Shaping a nanobody against a sigma-70 region 4 protein

The target is an RNA polymerase sigma-70 region 4 domain-containing protein from Frigoriglobus tundricola: MSARNPAALLESLLEQLPSDVRRVLVRTNGLDGRPPAGLKDVARECKMSQGHVRALIAAGEELLTDVVRLLSRQRERL

The starting binder is this nanobody: QVQLVESGGGLVQAEGSLRLSCLVSGDTSSIVFMGWYRQAPGKQREFVARIYNGGITVYADSVRGRFTISKDNSKKTLYLQMGSLQPEDTAVYYCRLLSTSDYWGQGTQVTVSS

Predicted starting complex, target first:
Amino acid sequence: MSARNPAALLESLLEQLPSDVRRVLVRTNGLDGRPPAGLKDVARECKMSQGHVRALIAAGEELLTDVVRLLSRQRERL
Amino acid sequence: QVQLVESGGGLVQAEGSLRLSCLVSGDTSSIVFMGWYRQAPGKQREFVARIYNGGITVYADSVRGRFTISKDNSKKTLYLQMGSLQPEDTAVYYCRLLSTSDYWGQGTQVTVSS
């Protein structure tokens, strides 16, 4: 995989995820062009508990950190 | 519900190796990722390695090149192969599974003597 930029790596990681999880992460981070939605609104939209959405929001932050890690590793291999 | 049971911890000499296992039971649909984390006395729990549902792996800088995360879906087991162990790797190691909820195991102690 020649994913050389943050957006491409992010999309690749999002494709690793179940569709319902991806939907939450897209919505809470505004990745579909709409403003980021809040915890309560996303929980209602996705028919999930607020606790479940909160866990997925935290996972999204870890996923973004992993994008940075993966970019750094690609550069070190050069 | 999901339950995680770690095993494989113990006492090992520096430069030694250890393999941790995490047996997963219960509903494993919709996995975001699984991972290993560790906590040394007096320190915050820190990320060690993560594996995404589709197979992408990510490592903390401190373990990259020495540790390998893997999974065996048929056995519902997550592994951490730890090589070139150093005293600073001493910690309680926790298995984590993030799906519809955030599940953590009870931890397994790894002690690396110099």

The site is mostly helical. It runs from a largely nonpolar patch around the target's Leu13, Leu17, Pro18 and Val21 to a charged stretch bearing Glu62, Asp66, Arg69 and Arg73. The nanobody meets it with all three CDR loops and part of its framework. Residues are numbered sequentially along each chain, not by an antibody scheme.

Every structure and binding outcome here comes from computation, not measurement. We compare each variant with the template, meaning the best design so far.

1. Put simply, S30G/R50G/I56R/T57I is predicted to make this binder stick far less tightly. In the template, binder Arg50 forms salt bridges with target Glu62 and Asp66, while binder Ile56 lies against target Leu13 and Gln16. The variant has no reliable pose. Removing the bridges and putting a charge beside a leucine could both hurt, but we cannot separate the four swaps.

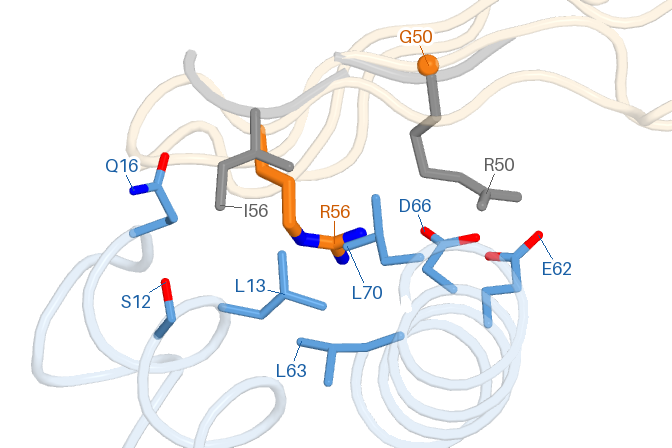
I56R and R50G are laid onto the earlier pose near target Leu13, Gln16, Glu62 and Asp66, with old side chains gray, new ones orange and target residues blue. Dashes in these pictures mark polar contacts in a single prediction; the description keeps to bonds found in a majority of the models.

2. For Y59F, predicted binding is steady. Binder Tyr59 only grazes target Arg69 and Arg73, and phenylalanine makes no lasting contact. The hydroxyl seems dispensable, and we keep the template.

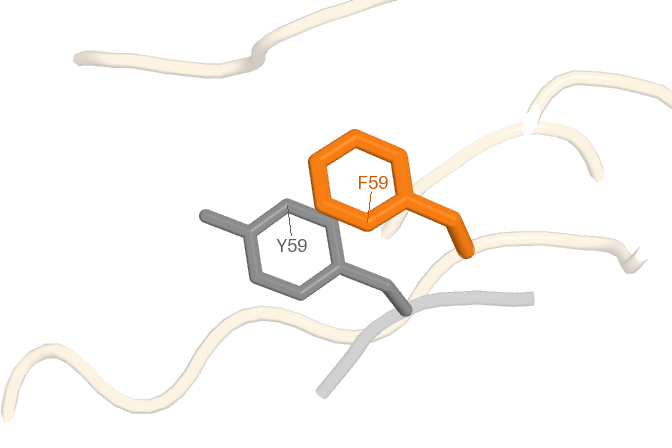
Y59F is shown with no target residue near enough to draw.

3. With G54E, the binder is predicted to underperform the template. Binder position 54 keeps its backbone hydrogen bond to target Gln16 and now rests against that residue too, so the contacts don't explain the drop. An acid may be unwelcome near target Glu15.

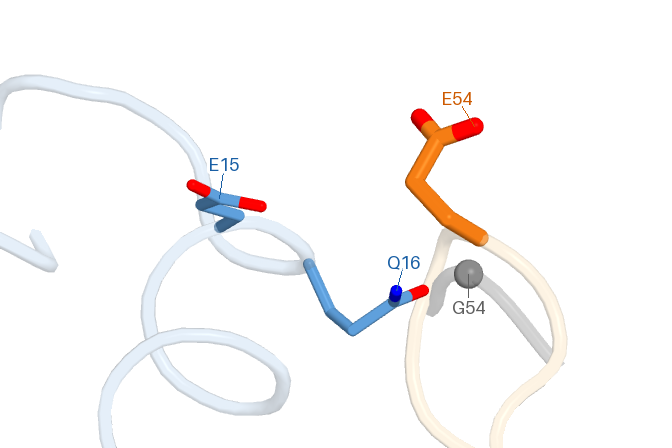
G54E appears beside target Glu15 and Gln16.

4. We evaluate Y59L/T100V, and the computed call is neutral. Binder Leu59 makes a backbone hydrogen bond to target Arg73, and binder Val100 settles against target His52, which threonine hardly reached. These additions bring no clear gain, so neither swap stays.

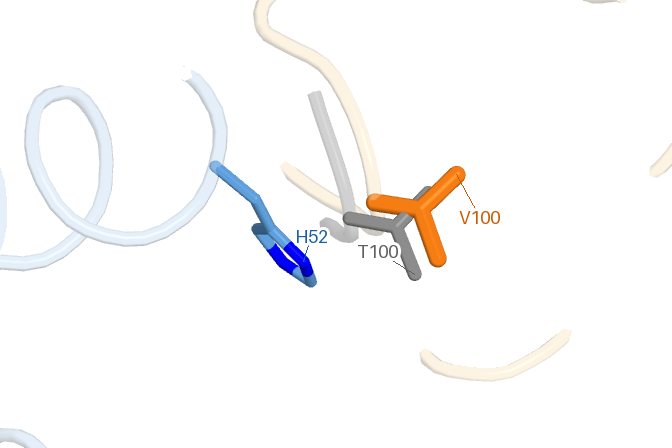
T100V appears beside target His52.

5. When G54N enters the template, predicted binding holds steady. Binder Asn54 hydrogen-bonds to the backbone of target Ser12 and leans on Gln16. Backbone bonding to Gln16 shifts from binder positions 54 and 55 to Asn53. So this turn can accept a side chain, which suggests that glutamate's charge or length was the trouble.

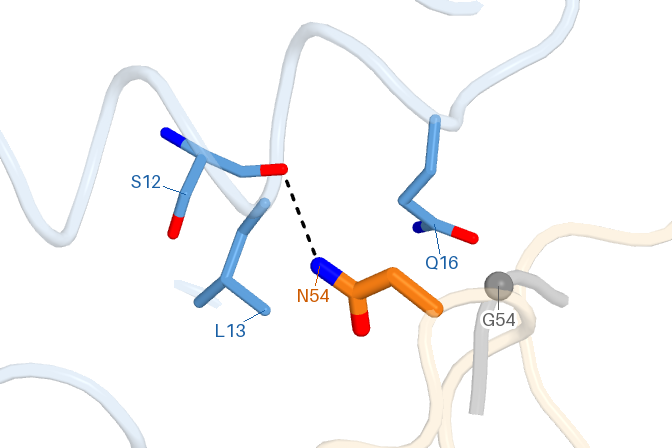
G54N is shown with target Ser12, Leu13 and Gln16.

6. In short, L98M/T100D is predicted to make the binder stick more tightly. Binder Leu98 touched target Ala59, and the longer, flexible methionine reaches Ala55 as well. Alanines leave room on a helix face that such a chain can plausibly fill. Binder Asp100 now sits against target His52. Elsewhere, binder Val32 and Phe33 gain contact with target Ala59 and Glu62 respectively, while binder Tyr37 loses its hydrogen bond to Glu62. The swaps share the credit, and both enter the template.

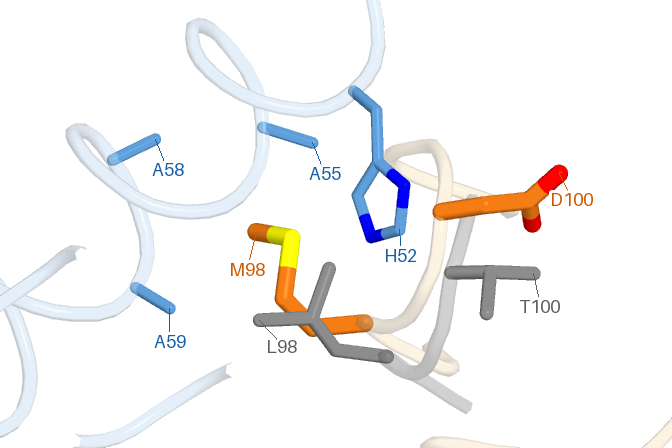
L98M and T100D face target His52, Ala55, Ala58 and Ala59.

7. For N53Q/V58L, predicted binding is much lower. Binder Asn53 only brushed target Gln16 and Pro18, whereas binder Val58 sat against target Asp66 and Arg69. The variant has no dependable pose. The closer contact makes position 58 the likelier suspect, though this pair alone cannot tell us.

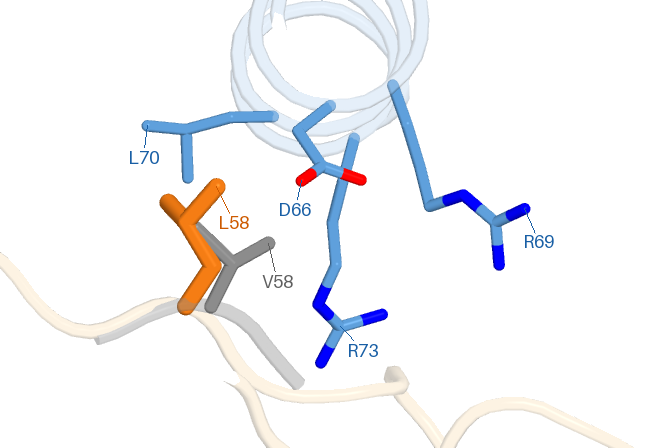
V58L is shown with target Asp66, Arg69, Leu70 and Arg73.

8. With V58L alone, the binder is predicted to fall far short of the template. Again no trustworthy pose emerges, so this swap is enough to account for the previous result. Leucine branches farther from the backbone than valine and may fit poorly against target Asp66 and Arg69.

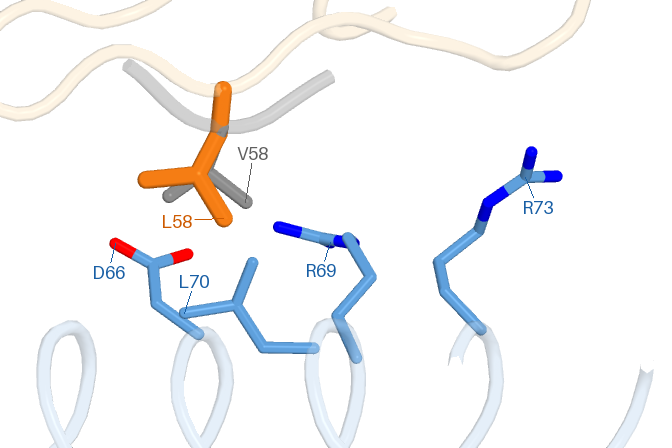
The single swap V58L appears near target Asp66, Arg69, Leu70 and Arg73.

9. We evaluate Y52W/N53T/G55Y/D100G, and the computed call is unfavorable. Binder Trp52 keeps tyrosine's hydrogen bond to target Asp66 but trades Leu13 and Gln16 for Glu62. Binder Thr53 meets target Pro18, yet the backbone bonds from binder positions 54 to 56 to target Gln16 disappear. Binder Gly100 also gives up close contact with target His52. The cost could lie in either loop.

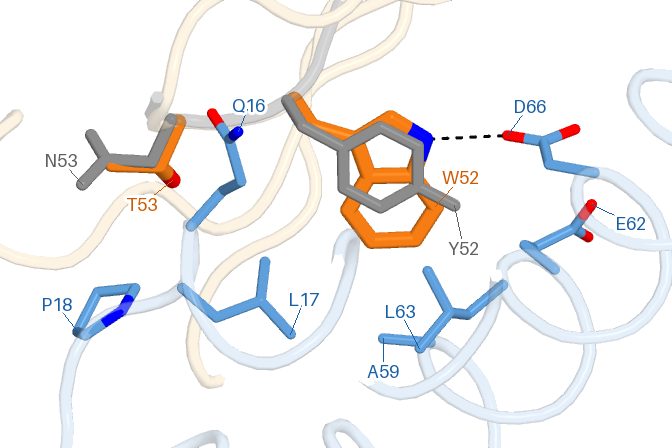
Y52W and N53T are shown among target Gln16, Leu17, Pro18, Glu62, Leu63 and Asp66.

10. When N53Y/V58F is introduced, predicted binding stays level. Binder Tyr53 covers target Leu17 and Pro18. Binder Phe58 keeps target Asp66 and exchanges Arg69 for Leu13 and Leu70. These nonpolar contacts may offset lost backbone bonds from binder Gly54 and Gly55 to target Gln16. Evidently size alone does not explain leucine's result at 58, since a larger, flat ring is tolerated, at least alongside Tyr53. The template stands.

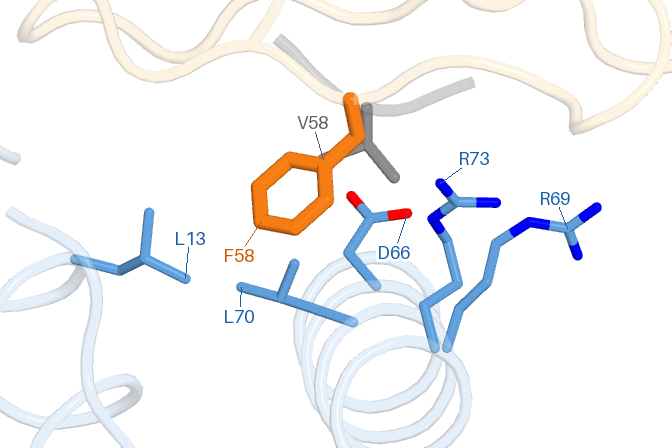
V58F appears with target Leu13, Asp66, Arg69 and Leu70.

11. Simply put, V32I is predicted to make the binder stick less tightly. Binder Val32 touches target Val21 and Ala59, and isoleucine adds target Leu56. Meanwhile, binder Ile56 loses a backbone bond to target Gln16. The extra bulk may nudge the binder out of its seat.

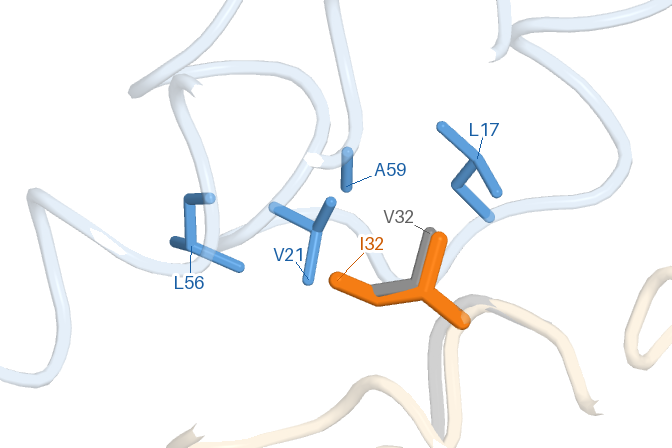
V32I is shown among target Leu17, Val21, Leu56 and Ala59.

12. For R50H/V58E, predicted binding is far lower, and no convincing pose forms. Histidine is shorter than binder Arg50 and mostly uncharged, a poor substitute in salt bridges with target Glu62 and Asp66. Binder Glu58 would also put an acid beside Asp66. Either swap could be responsible.

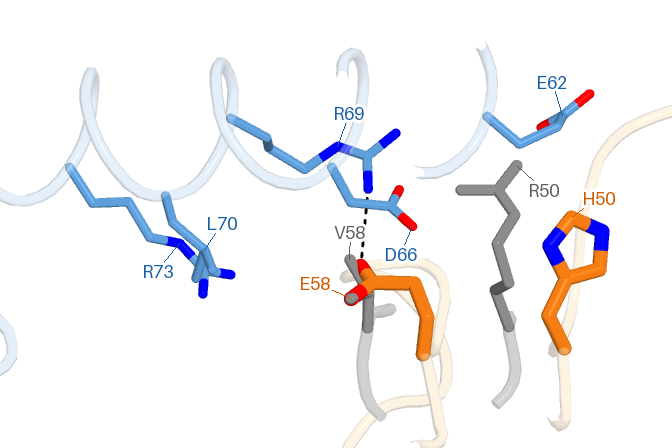
V58E and R50H appear near target Glu62, Asp66 and Arg69.

13. With V32L, the binder is expected to underperform the template. Binder Leu32 keeps target Val21 and Ala59 and adds Leu17. Binder Phe33 loses contact with target Glu62, while binder Tyr37 regains its bond there. Both larger side chains at 32 touch more of the target yet fare worse, which suggests a space sized for valine.

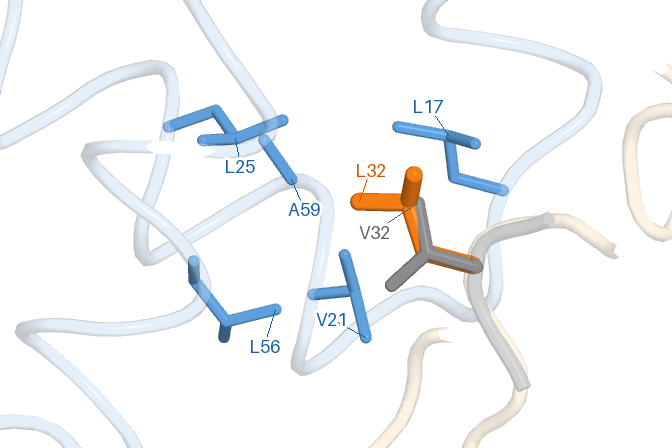
V32L is shown among target Leu17, Val21, Leu56 and Ala59.

14. We evaluate S30R/N53Q/I56L/S99G, and the computed call is favorable. Where binder Ser30 scarcely reached the target, arginine forms a salt bridge with Asp20 and lays its long chain against Val21 and Met48. Binder Gln53 rests on target Gln16, and binder Leu56 keeps target Leu13 while trading Gln16 for Leu70. Binder Gly99 makes a backbone-to-backbone hydrogen bond with the target's Leu56, perhaps because glycine lets the loop draw closer. Some contacts go, including binder Val32 with target Val21. No swap can claim the gain alone, and all four join the template.

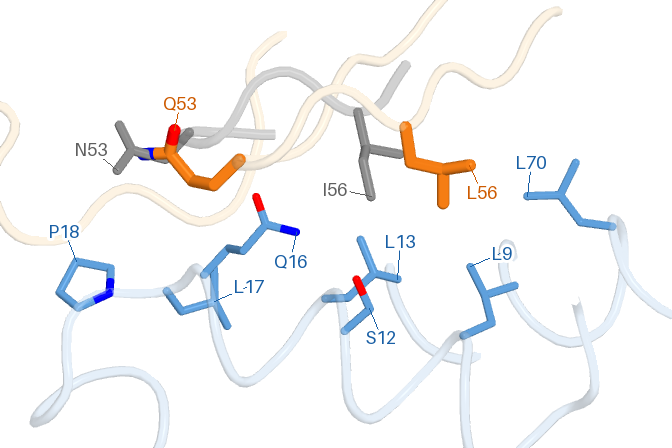
I56L and N53Q appear with target Leu13, Gln16, Leu17 and Leu70.

15. When V32I/Q53A is introduced, predicted binding declines sharply. Binder Ile32 reaches beyond target Ala59 to Val21 and Leu56, while binder Ala53 nearly loses target Gln16. Binder Arg30 comes away from target Val21 and Met48. Isoleucine hurt the earlier template too, so crowding is plausible, though the alanine may add to the damage.

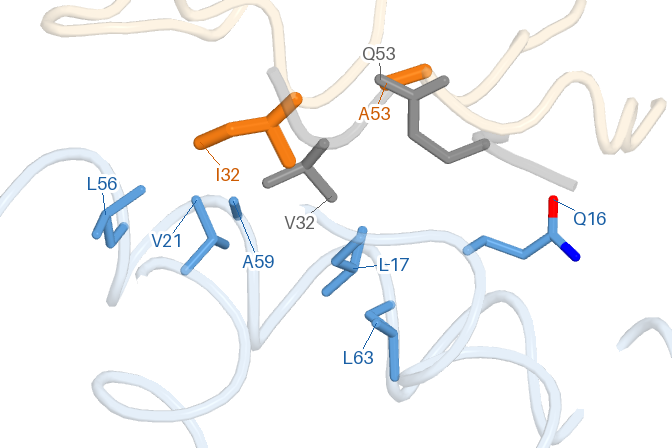
V32I and Q53A are shown with target Gln16, Val21, Leu56 and Ala59.

16. Put simply, Y59Q/D100E is predicted to leave the binder sticking just as before. Binder Gln59 gains a backbone bond to target Arg73. Binder Glu100 hydrogen-bonds to target His52 but lets go of target Leu56, and binder Arg64 bridges to target Glu76. The new polar contacts yield no net benefit, so we leave both swaps behind.

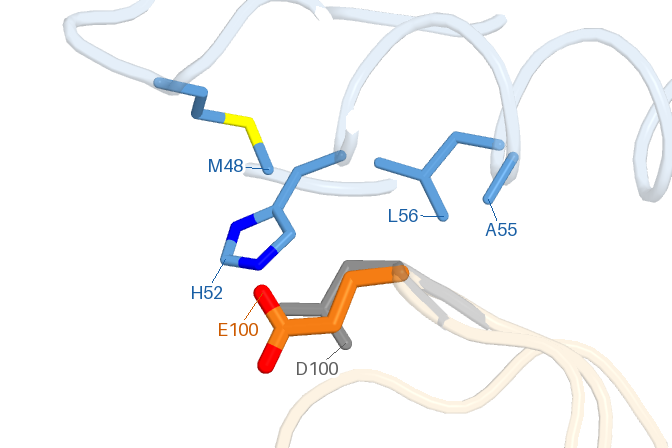
D100E appears near target Met48, His52, Ala55 and Leu56.

17. For I31V, predicted binding is lower. Either residue merely skims target Leu17 and Pro18, so direct contact offers no explanation. However, binder Arg30 shifts from target Met48 to His52, and binder Asp100 loses target Leu56. Ile31 may support the loop that positions Arg30.

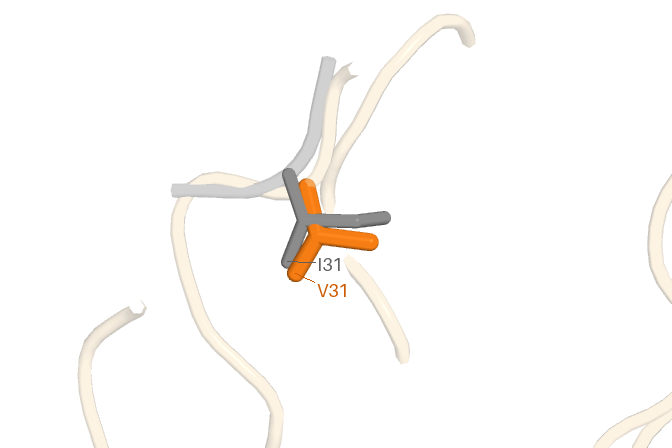
I31V is shown with no target residue within drawing range.

18. With R50K, the binder is predicted to outperform the template. Lysine keeps the salt bridges with target Glu62 and Asp66 and also nestles against Asp66. Unlike arginine, it no longer holds its positive charge close to target Arg69. Relief of that repulsion is the likely benefit, even though binder Tyr52 loses target Leu13. This single swap goes into the template.

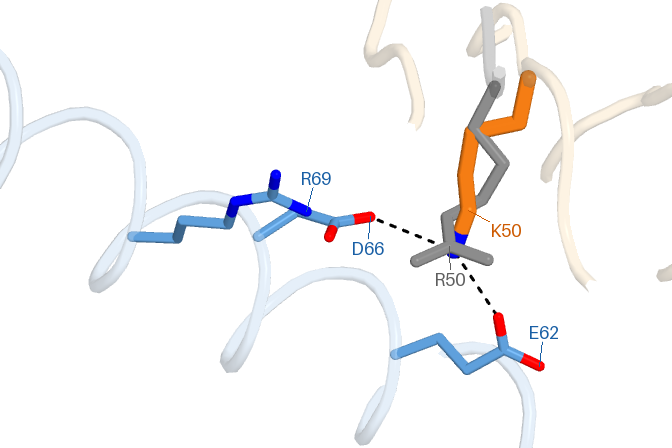
R50K is shown with target Glu62, Asp66 and Arg69.

19. We evaluate R30Y/Y52I/Q53I/S101Y, and the computed call is strongly unfavorable. The swaps remove binder Arg30's salt bridge with target Asp20 and binder Tyr52's hydrogen bonds to target Asp66 and the nearby backbone. The nanobody takes a different pose, with its Tyr30 on target Ser72 and Arg75 and its Tyr101 on target Arg69 and Arg73. Losing those polar anchors may unseat it, but no swap is isolated.

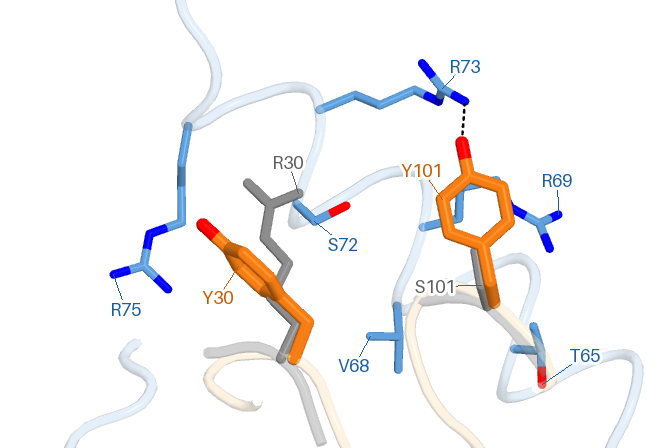
R30Y and S101Y appear with the binders superimposed, near target Arg69, Ser72, Arg73 and Arg75.

The best design overall is variant 18, which carries S30R/R50K/N53Q/I56L/L98M/S99G/T100D. It is predicted to bind far better than the starting nanobody, with a confidently modelled interface.

Its sequence is: QVQLVESGGGLVQAEGSLRLSCLVSGDTSRIVFMGWYRQAPGKQREFVAKIYQGGLTVYADSVRGRFTISKDNSKKTLYLQMGSLQPEDTAVYYCRLMGDSDYWGQGTQVTVSS

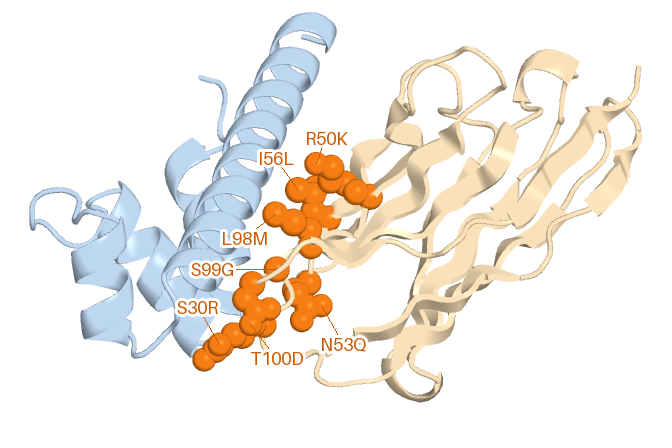
The final complex shows the target in pale blue and the binder in pale orange, with side chains that differ from the start as orange spheres.

So what does this target want? The predictions favor positive charge aimed at its acids. Binder Lys50 and Arg96 meet target Glu62, with Lys50 also reaching Asp66 while staying clear of Arg69. At the edges, binder Arg30 pairs with target Asp20, and binder Asp61 with target Arg73. Binder Tyr52 supplies both a ring against target Leu63 and a hydrogen bond to Asp66.

Around these, the predictions favor closely fitted side chains: binder Val32 and Phe33 at target Ala59, Met98 along the alanines of that helix, Leu56 between target Leu13 and Leu70, and Val58 against Asp66. Binder Asp100 sits at target His52, with glycine just before it. The support for the swaps at binder positions 30, 53, 56 and 98 to 100 comes only from combinations, and position 59 appears tolerant.

The predictions argue against enlarging binder Val32, trimming Ile31, or placing glutamate at 54 or leucine at 58. Every variant that removes the positive charge at 50 or the tyrosine at 52 also fares worse, though always alongside other swaps. On this surface, fit and well-placed charge seem to matter more than simply touching more of the target.